# A minibinder against a Bacillales GNAT family N-acetyltransferase

The binder covered a surface made largely of loops on a GNAT family N-acetyltransferase from Bacillales, where exposed tyrosines lie among charged side chains and short stretches of strand.

Target sequence: MNVTLAPIPYEDKSILFQLIQLYRYDSSEFDGHALTAHGLYSYKYLDHQWTESYRRPLLVKVDGEIAGFALLILDVPKQYTKRSTAEQTNVVSDFFIMRKFRGRGVGKKVAFQLFEQFQGIWEIKQTEGNVAAQIFWEKVISQYPNGEIVEEKLLNNDHWKGKVVVFSC

Starting binder, 71 residues: QSRSEAWARMGAKVERMKEKLKKDYGLSEKKIERVVDAYPNPDEAGGFPELLAEYLDDDRAKVDEVEALLD

The binder's first helix lay against target Tyr54 and the segment from Ile73 to Tyr80, while its central loop reached toward target Tyr45 and Lys125. All structures and outcomes here were computed, and none was measured in the laboratory. Each candidate was built from the reference, the best design up to that point, and compared with it.

## The first two helices and the central loop

The first candidate was Trp7Lys + Pro42Trp. Binder Trp7, in helix 1, lay among target Tyr54, Ile73, Asp75, Val76, Pro77 and Tyr80 and hydrogen-bonded to the backbone of Leu74 and Asp75; binder Pro42 rested on target Tyr45. The pair was predicted to be severely damaging, leaving no reliable binding arrangement. Lysine probably could not replace a broad ring in this largely nonpolar site, although the bulk added at position 42 may have contributed.

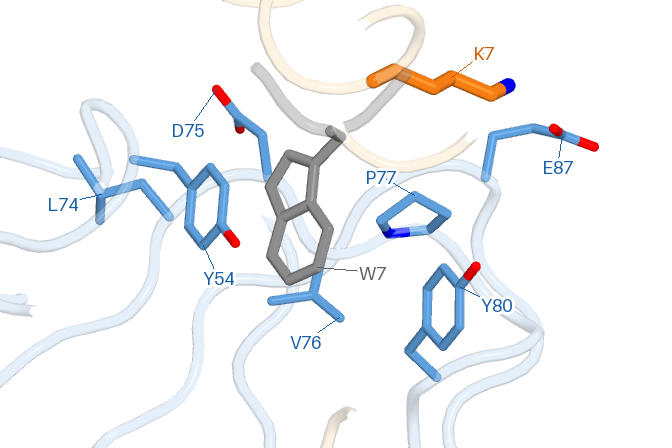
Trp7Lys near target Tyr54, Leu74 to Pro77 and Tyr80, with the old side chain gray, the new one orange and target residues blue. The close-ups each come from a single predicted structure, whose polar contacts are dashed; the text follows the consensus of the predictions, so the two can differ.

Arg34Glu + Tyr39Gln altered helix 2, where Arg34 leaned on target His159 and Tyr39 grazed target His48. This candidate was predicted to be tolerated but offered no gain, so the reference stayed. Glu34 sat near the like charge of target Asp158, and Gln39 only brushed target Arg55. Neither original side chain appeared essential.

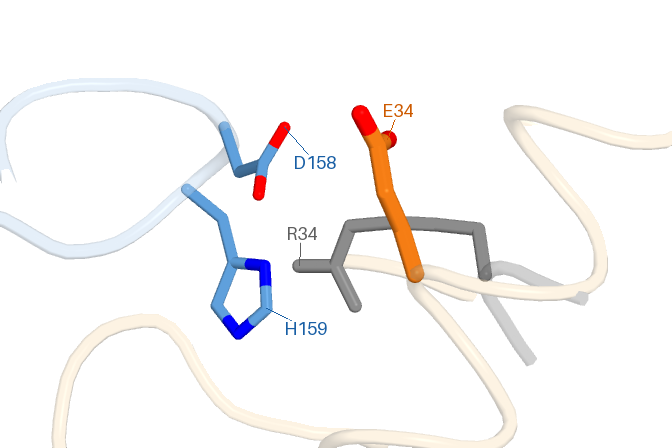
Arg34Glu beside target Asp158 and His159.

Arg34Ile + Pro40Val again replaced the arginine on target His159, together with a loop proline that touched target Tyr80 and made a backbone hydrogen bond to target Arg55. The combination was predicted to be advantageous and became the reference. Ile34 packed against target Asp158 and His159, while Val40 kept the Tyr80 contact without the hydrogen bond. The binder also shifted: its Tyr39 reached target Tyr45, and its Asn41 left target Ile73 and Ser93 for the backbone of Tyr80. Better seating may explain the gain, which could not be assigned to either replacement alone.

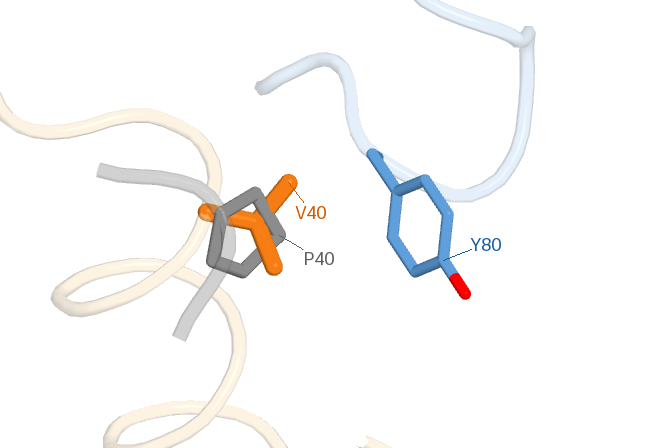
Pro40Val beside target Tyr80.

In Met10Leu + Glu44Pro, the helix 1 methionine had rested on target Tyr54, and the loop glutamate had touched target Thr127 and made a backbone hydrogen bond to target Tyr23. The prediction was neutral, and neither replacement was kept. Leu10 retained Tyr54, while Pro44 met target Tyr23, Arg24 and Asp94, apparently trading one set of contacts for a comparable one.

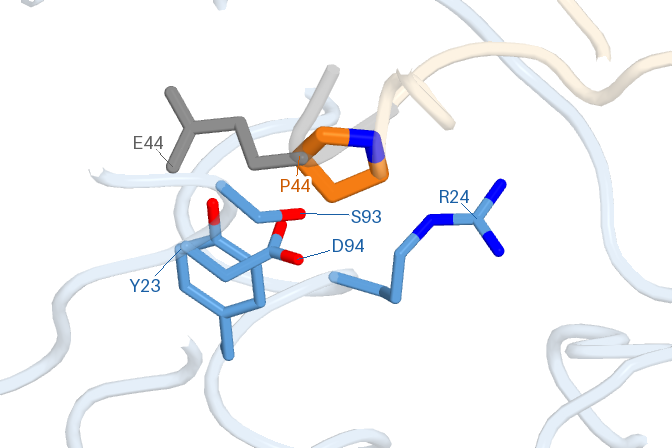
Glu44Pro near target Tyr23, Arg24, Ser93 and Asp94, with the old binder overlaid on the new pose.

Trp7Asn + Gly46Tyr changed the tryptophan lying between target Tyr54 and Tyr80 and a loop glycine that skimmed target Arg24 and His159. The predicted effect was severely damaging, with no dependable pose. Like lysine, asparagine lacks the ring that filled the site, which suggested a shared cause, though tyrosine may also have crowded the loop.

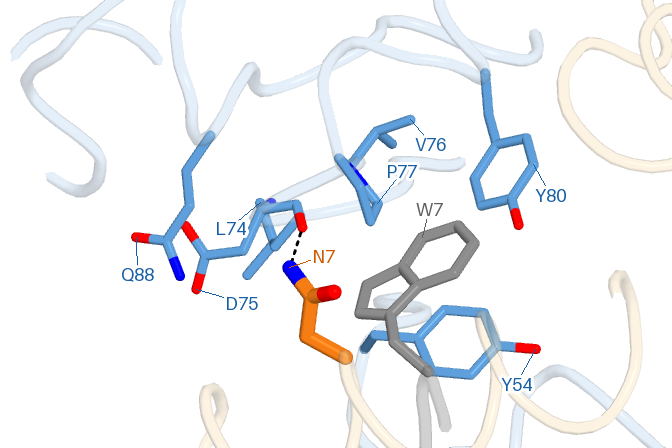
Trp7Asn near target Tyr54, Leu74 to Pro77 and Tyr80.

Gln1Leu + Val36Ala involved the first residue, whose backbone bonded to target Ser53, and a helix 2 valine set against target Tyr80. Together they were predicted to be damaging. Leu1 preserved the backbone bond, but Ala36 made no lasting contact, and the central loop lost contacts with target Lys125 and Trp160. Reduced nonpolar cover over Tyr80 was the likelier cause.

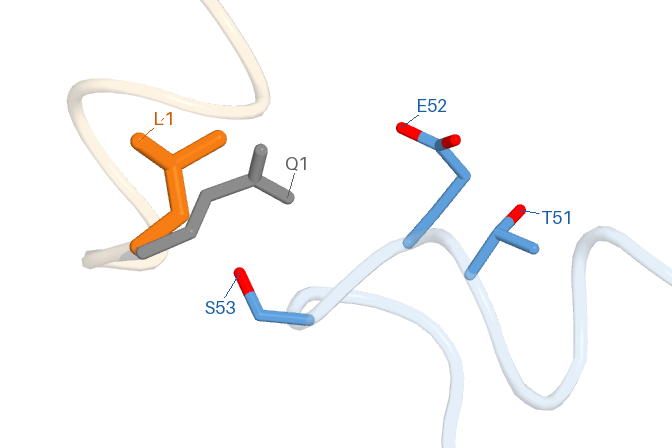
Gln1Leu beside target Thr51, Glu52 and Ser53.

Met10Leu was then made alone, at the position touching target Tyr54. It was predicted to be tolerated, without displacing the reference. Leucine maintained the contact, suggesting that either nonpolar side chain could serve against this ring.

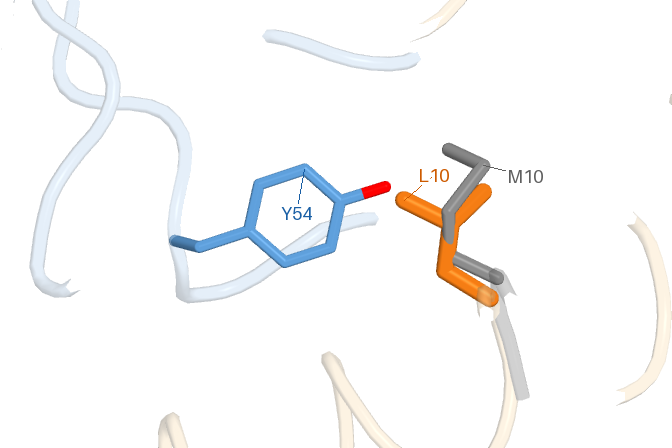
Met10Leu beside target Tyr54.

## Contacts with target Tyr80, Lys82 and Lys44

Val14Trp + Pro49Trp enlarged a helix 1 residue at the fringe of target Tyr80 and a helix 3 residue resting on target Lys44. Severe damage was predicted, and no credible complex emerged. One or both tryptophans may have been too large for the space available.

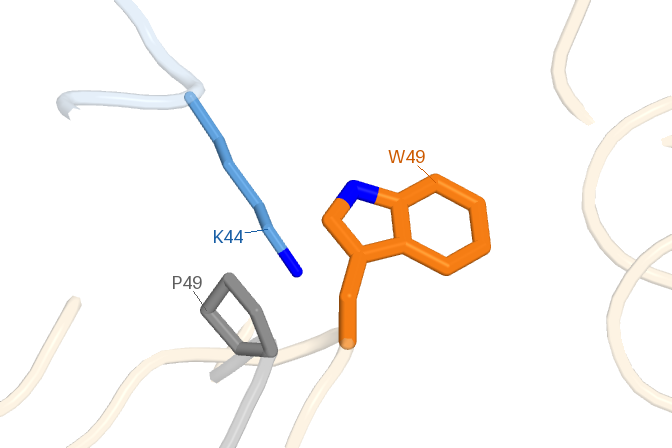
Pro49Trp beside target Lys44.

Asp37Ser replaced a helix 2 aspartate that formed a salt bridge with target Lys82. The candidate was predicted to be tolerated and was not carried forward. Serine hydrogen-bonded to the same lysine, so a neutral polar partner seemed sufficient.

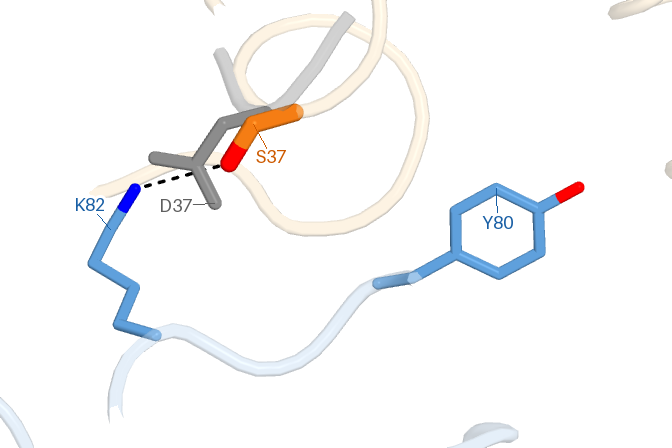
Asp37Ser near target Tyr80 and Lys82.

Val40Gln + Pro49Ile changed the binder residues lying on target Tyr80 and Lys44, respectively. This pair was predicted to be severely damaging and yielded no trustworthy pose. A longer, polar glutamine may have suited Tyr80 poorly, but this candidate alone could not separate that effect from the loss of the proline.

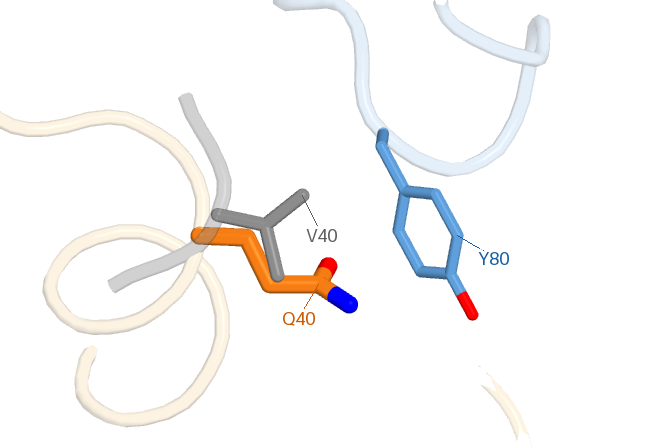
Val40Gln beside target Tyr80.

Asn41Lys + Ala45Val lay wholly in the central loop. Asn41 had hydrogen-bonded to target Glu123, Lys125 and the Tyr80 backbone, and the backbone of Ala45 to target His33. The replacements were predicted to be damaging. Lys41 formed a salt bridge with Glu123 but sat near the positive Lys125, while Val45 exchanged the His33 bond for packing on target Arg24 and Tyr43. Charge repulsion or a disturbed loop could have outweighed the new contacts.

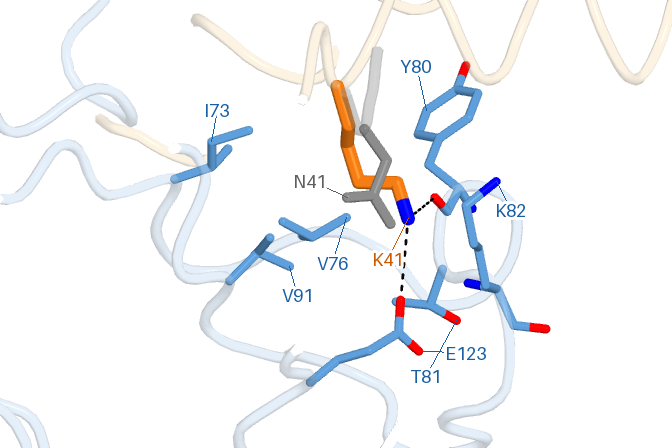
Asn41Lys among target Ile73, Val76, Tyr80, Lys82, Val91 and Glu123.

## The amino terminus and the target loop around Asp158

Arg3Glu reversed the charge of a helix 1 residue that lay along target Ser53, Tyr54, Leu74 and Asp75, forming a salt bridge with Asp75 despite the nearby target Arg56. The reversal was predicted to be damaging. Glu3 paired with Arg56, but it faced the like charge of Asp75 and kept only Tyr54 as a packing partner. The arginine's reach and its pairing with Asp75 were apparently worth more than the new bridge.

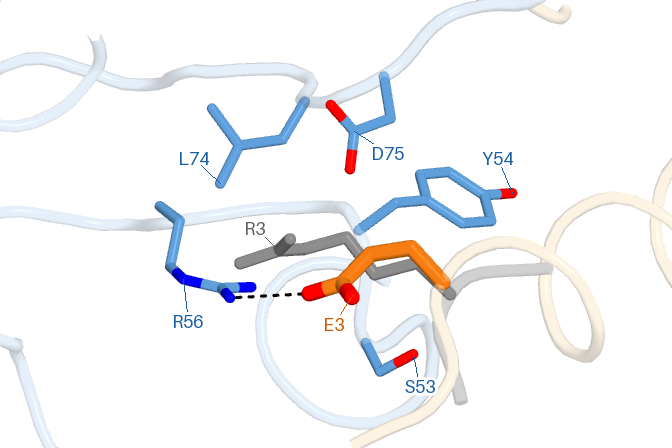
Arg3Glu among target Ser53, Tyr54, Arg56, Leu74 and Asp75.

In Ile34Lys + Tyr55Asn, the isoleucine had packed on target Asp158 and His159, and the helix 3 tyrosine had just reached Asp158. A damaging effect was predicted. Lys34 gained a salt bridge to Asp158, but Asn55 had no steady partner, and binder Leu51 lost target His159. Charge pairing evidently did not offset the reduced packing, though either replacement could have been responsible.

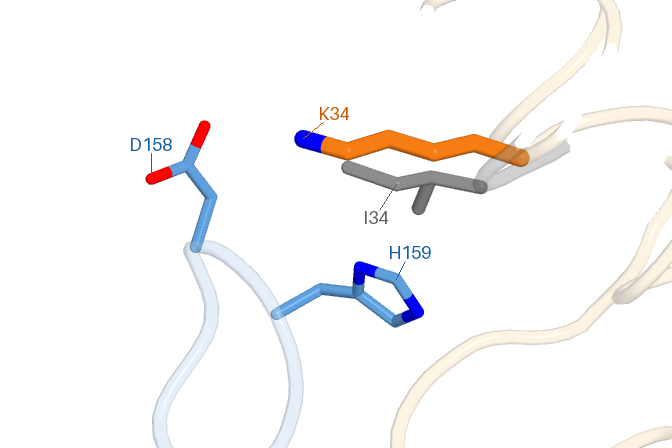
Ile34Lys beside target Asp158 and His159.

Gln1Glu + Pro49Ile altered the residue whose backbone bonded to target Ser53 and the proline on target Lys44. They were predicted to be tolerated, leaving the reference unchanged. Glu1 only grazed Ser53, and Ile49 retained Lys44. Since isoleucine was accommodated here, Val40Gln became the more likely source of the damage in the earlier pair.

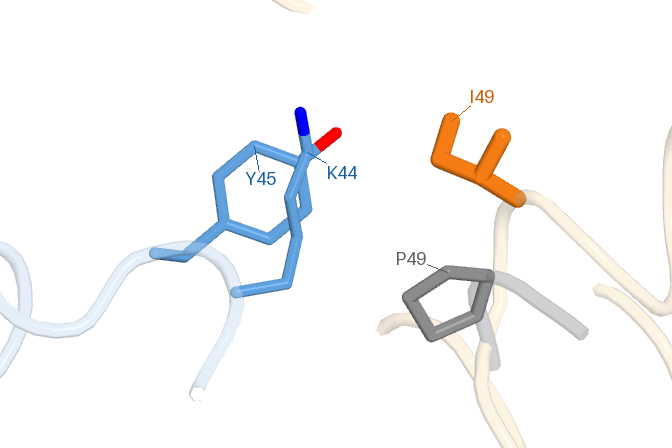
Pro49Ile near target Lys44 and Tyr45.

## The central loop and the chain ends

Asn41Pro removed the side chain that hydrogen-bonded to target Glu123 and Lys125, at a position also bonded to the target Tyr80 backbone. This single replacement was predicted to be advantageous, and the candidate became the reference. Pro41 gave up those bonds and packed on target Val76 and Val91. Binder Met10 reached Tyr80 and binder Asp37 added a backbone bond to target Lys82, although contacts with target Tyr45 and Trp160 were lost elsewhere. A compact nonpolar ring probably suited the two valines better than asparagine or lysine did, and it may have stiffened the loop.

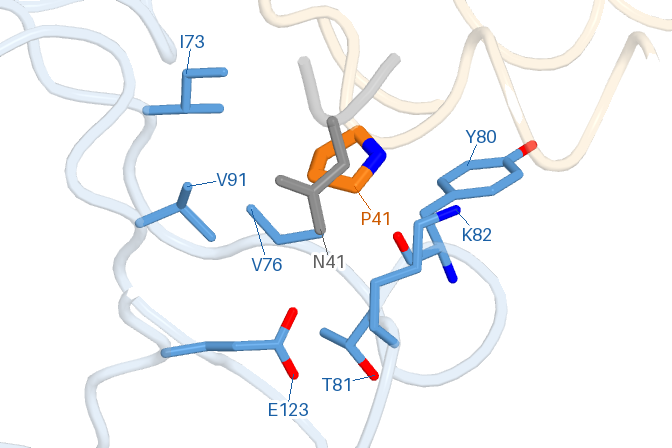
Asn41Pro among target Ile73, Val76, Tyr80, Lys82, Val91 and Glu123.

Asp71Glu lengthened the binder's carboxy-terminal residue, which touched target Tyr45. The prediction showed essentially no change, and the aspartate was retained. Glu71 kept that contact and added a backbone hydrogen bond to target His48, which perhaps counted for little at a mobile chain end.

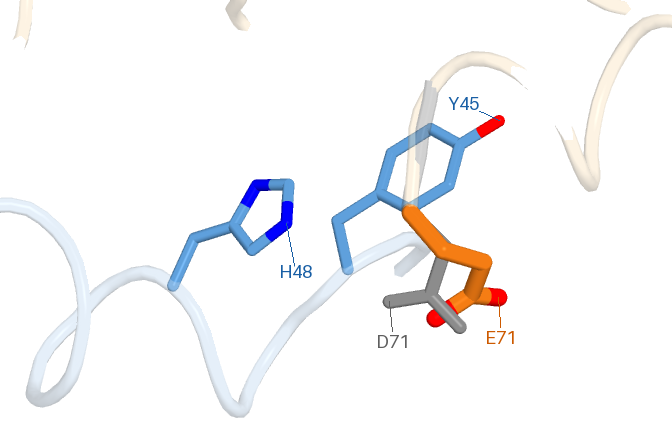
Asp71Glu near target Tyr45 and His48.

Arg3Asp placed a short acid where arginine had paired with target Asp75 and packed along target Ser53, Tyr54 and Leu74. It was predicted to be damaging. Asp3 hydrogen-bonded to Ser53 and still touched Tyr54, but lost the salt bridge and the Leu74 contact. As with glutamate, reduced packing and a negative charge beside Asp75 were the likely causes.

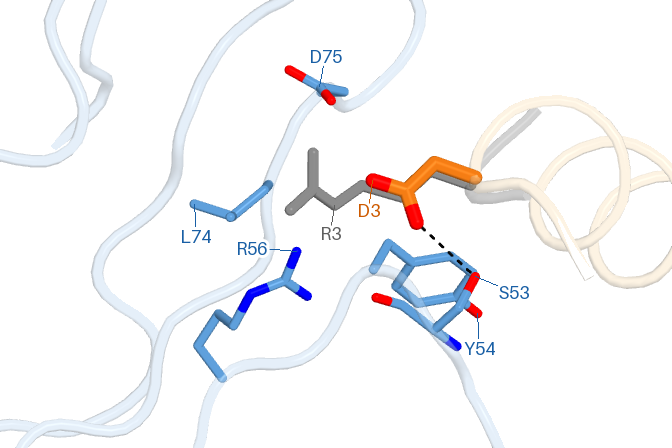
Arg3Asp among target Ser53, Tyr54, Arg56, Leu74 and Asp75.

## The resulting interface

The best design carried Arg34Ile + Pro40Val + Asn41Pro. Its interface was modelled with confidence and was predicted to be far better than that of the starting binder.

Final sequence: QSRSEAWARMGAKVERMKEKLKKDYGLSEKKIEIVVDAYVPPDEAGGFPELLAEYLDDDRAKVDEVEALLD

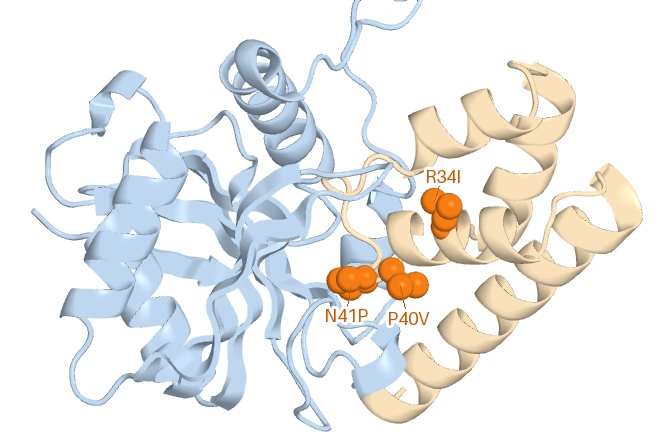
The final complex, with the target pale blue, the binder pale orange and side chains that differ from the start shown as orange spheres.

The predictions favored a binder anchored on the target patch formed by Tyr54 and Ile73 to Tyr80. A large aromatic side chain at binder position 7 appeared central, although Trp7 was only replaced alongside other changes. Position 3 favored arginine, long and positive beside target Asp75, and position 10 accepted methionine or leucine against target Tyr54. Compact nonpolar residues were preferred nearby: proline at 41 against target Val76 and Val91 and, less certainly, valine at 40 and 36 near target Tyr80. Ile34 arrived with a gain but had no clear contact in the final model, and position 37 accepted aspartate or serine opposite target Lys82.

The predictions argued against acids at position 3 and, from paired replacements, against polar residues at 7, glutamine at 40 and added tryptophans at 14 and 49. They also disfavored giving up close packing for a salt bridge, since new charge pairs at positions 3, 34 and 41 each appeared in candidates with weaker predicted binding.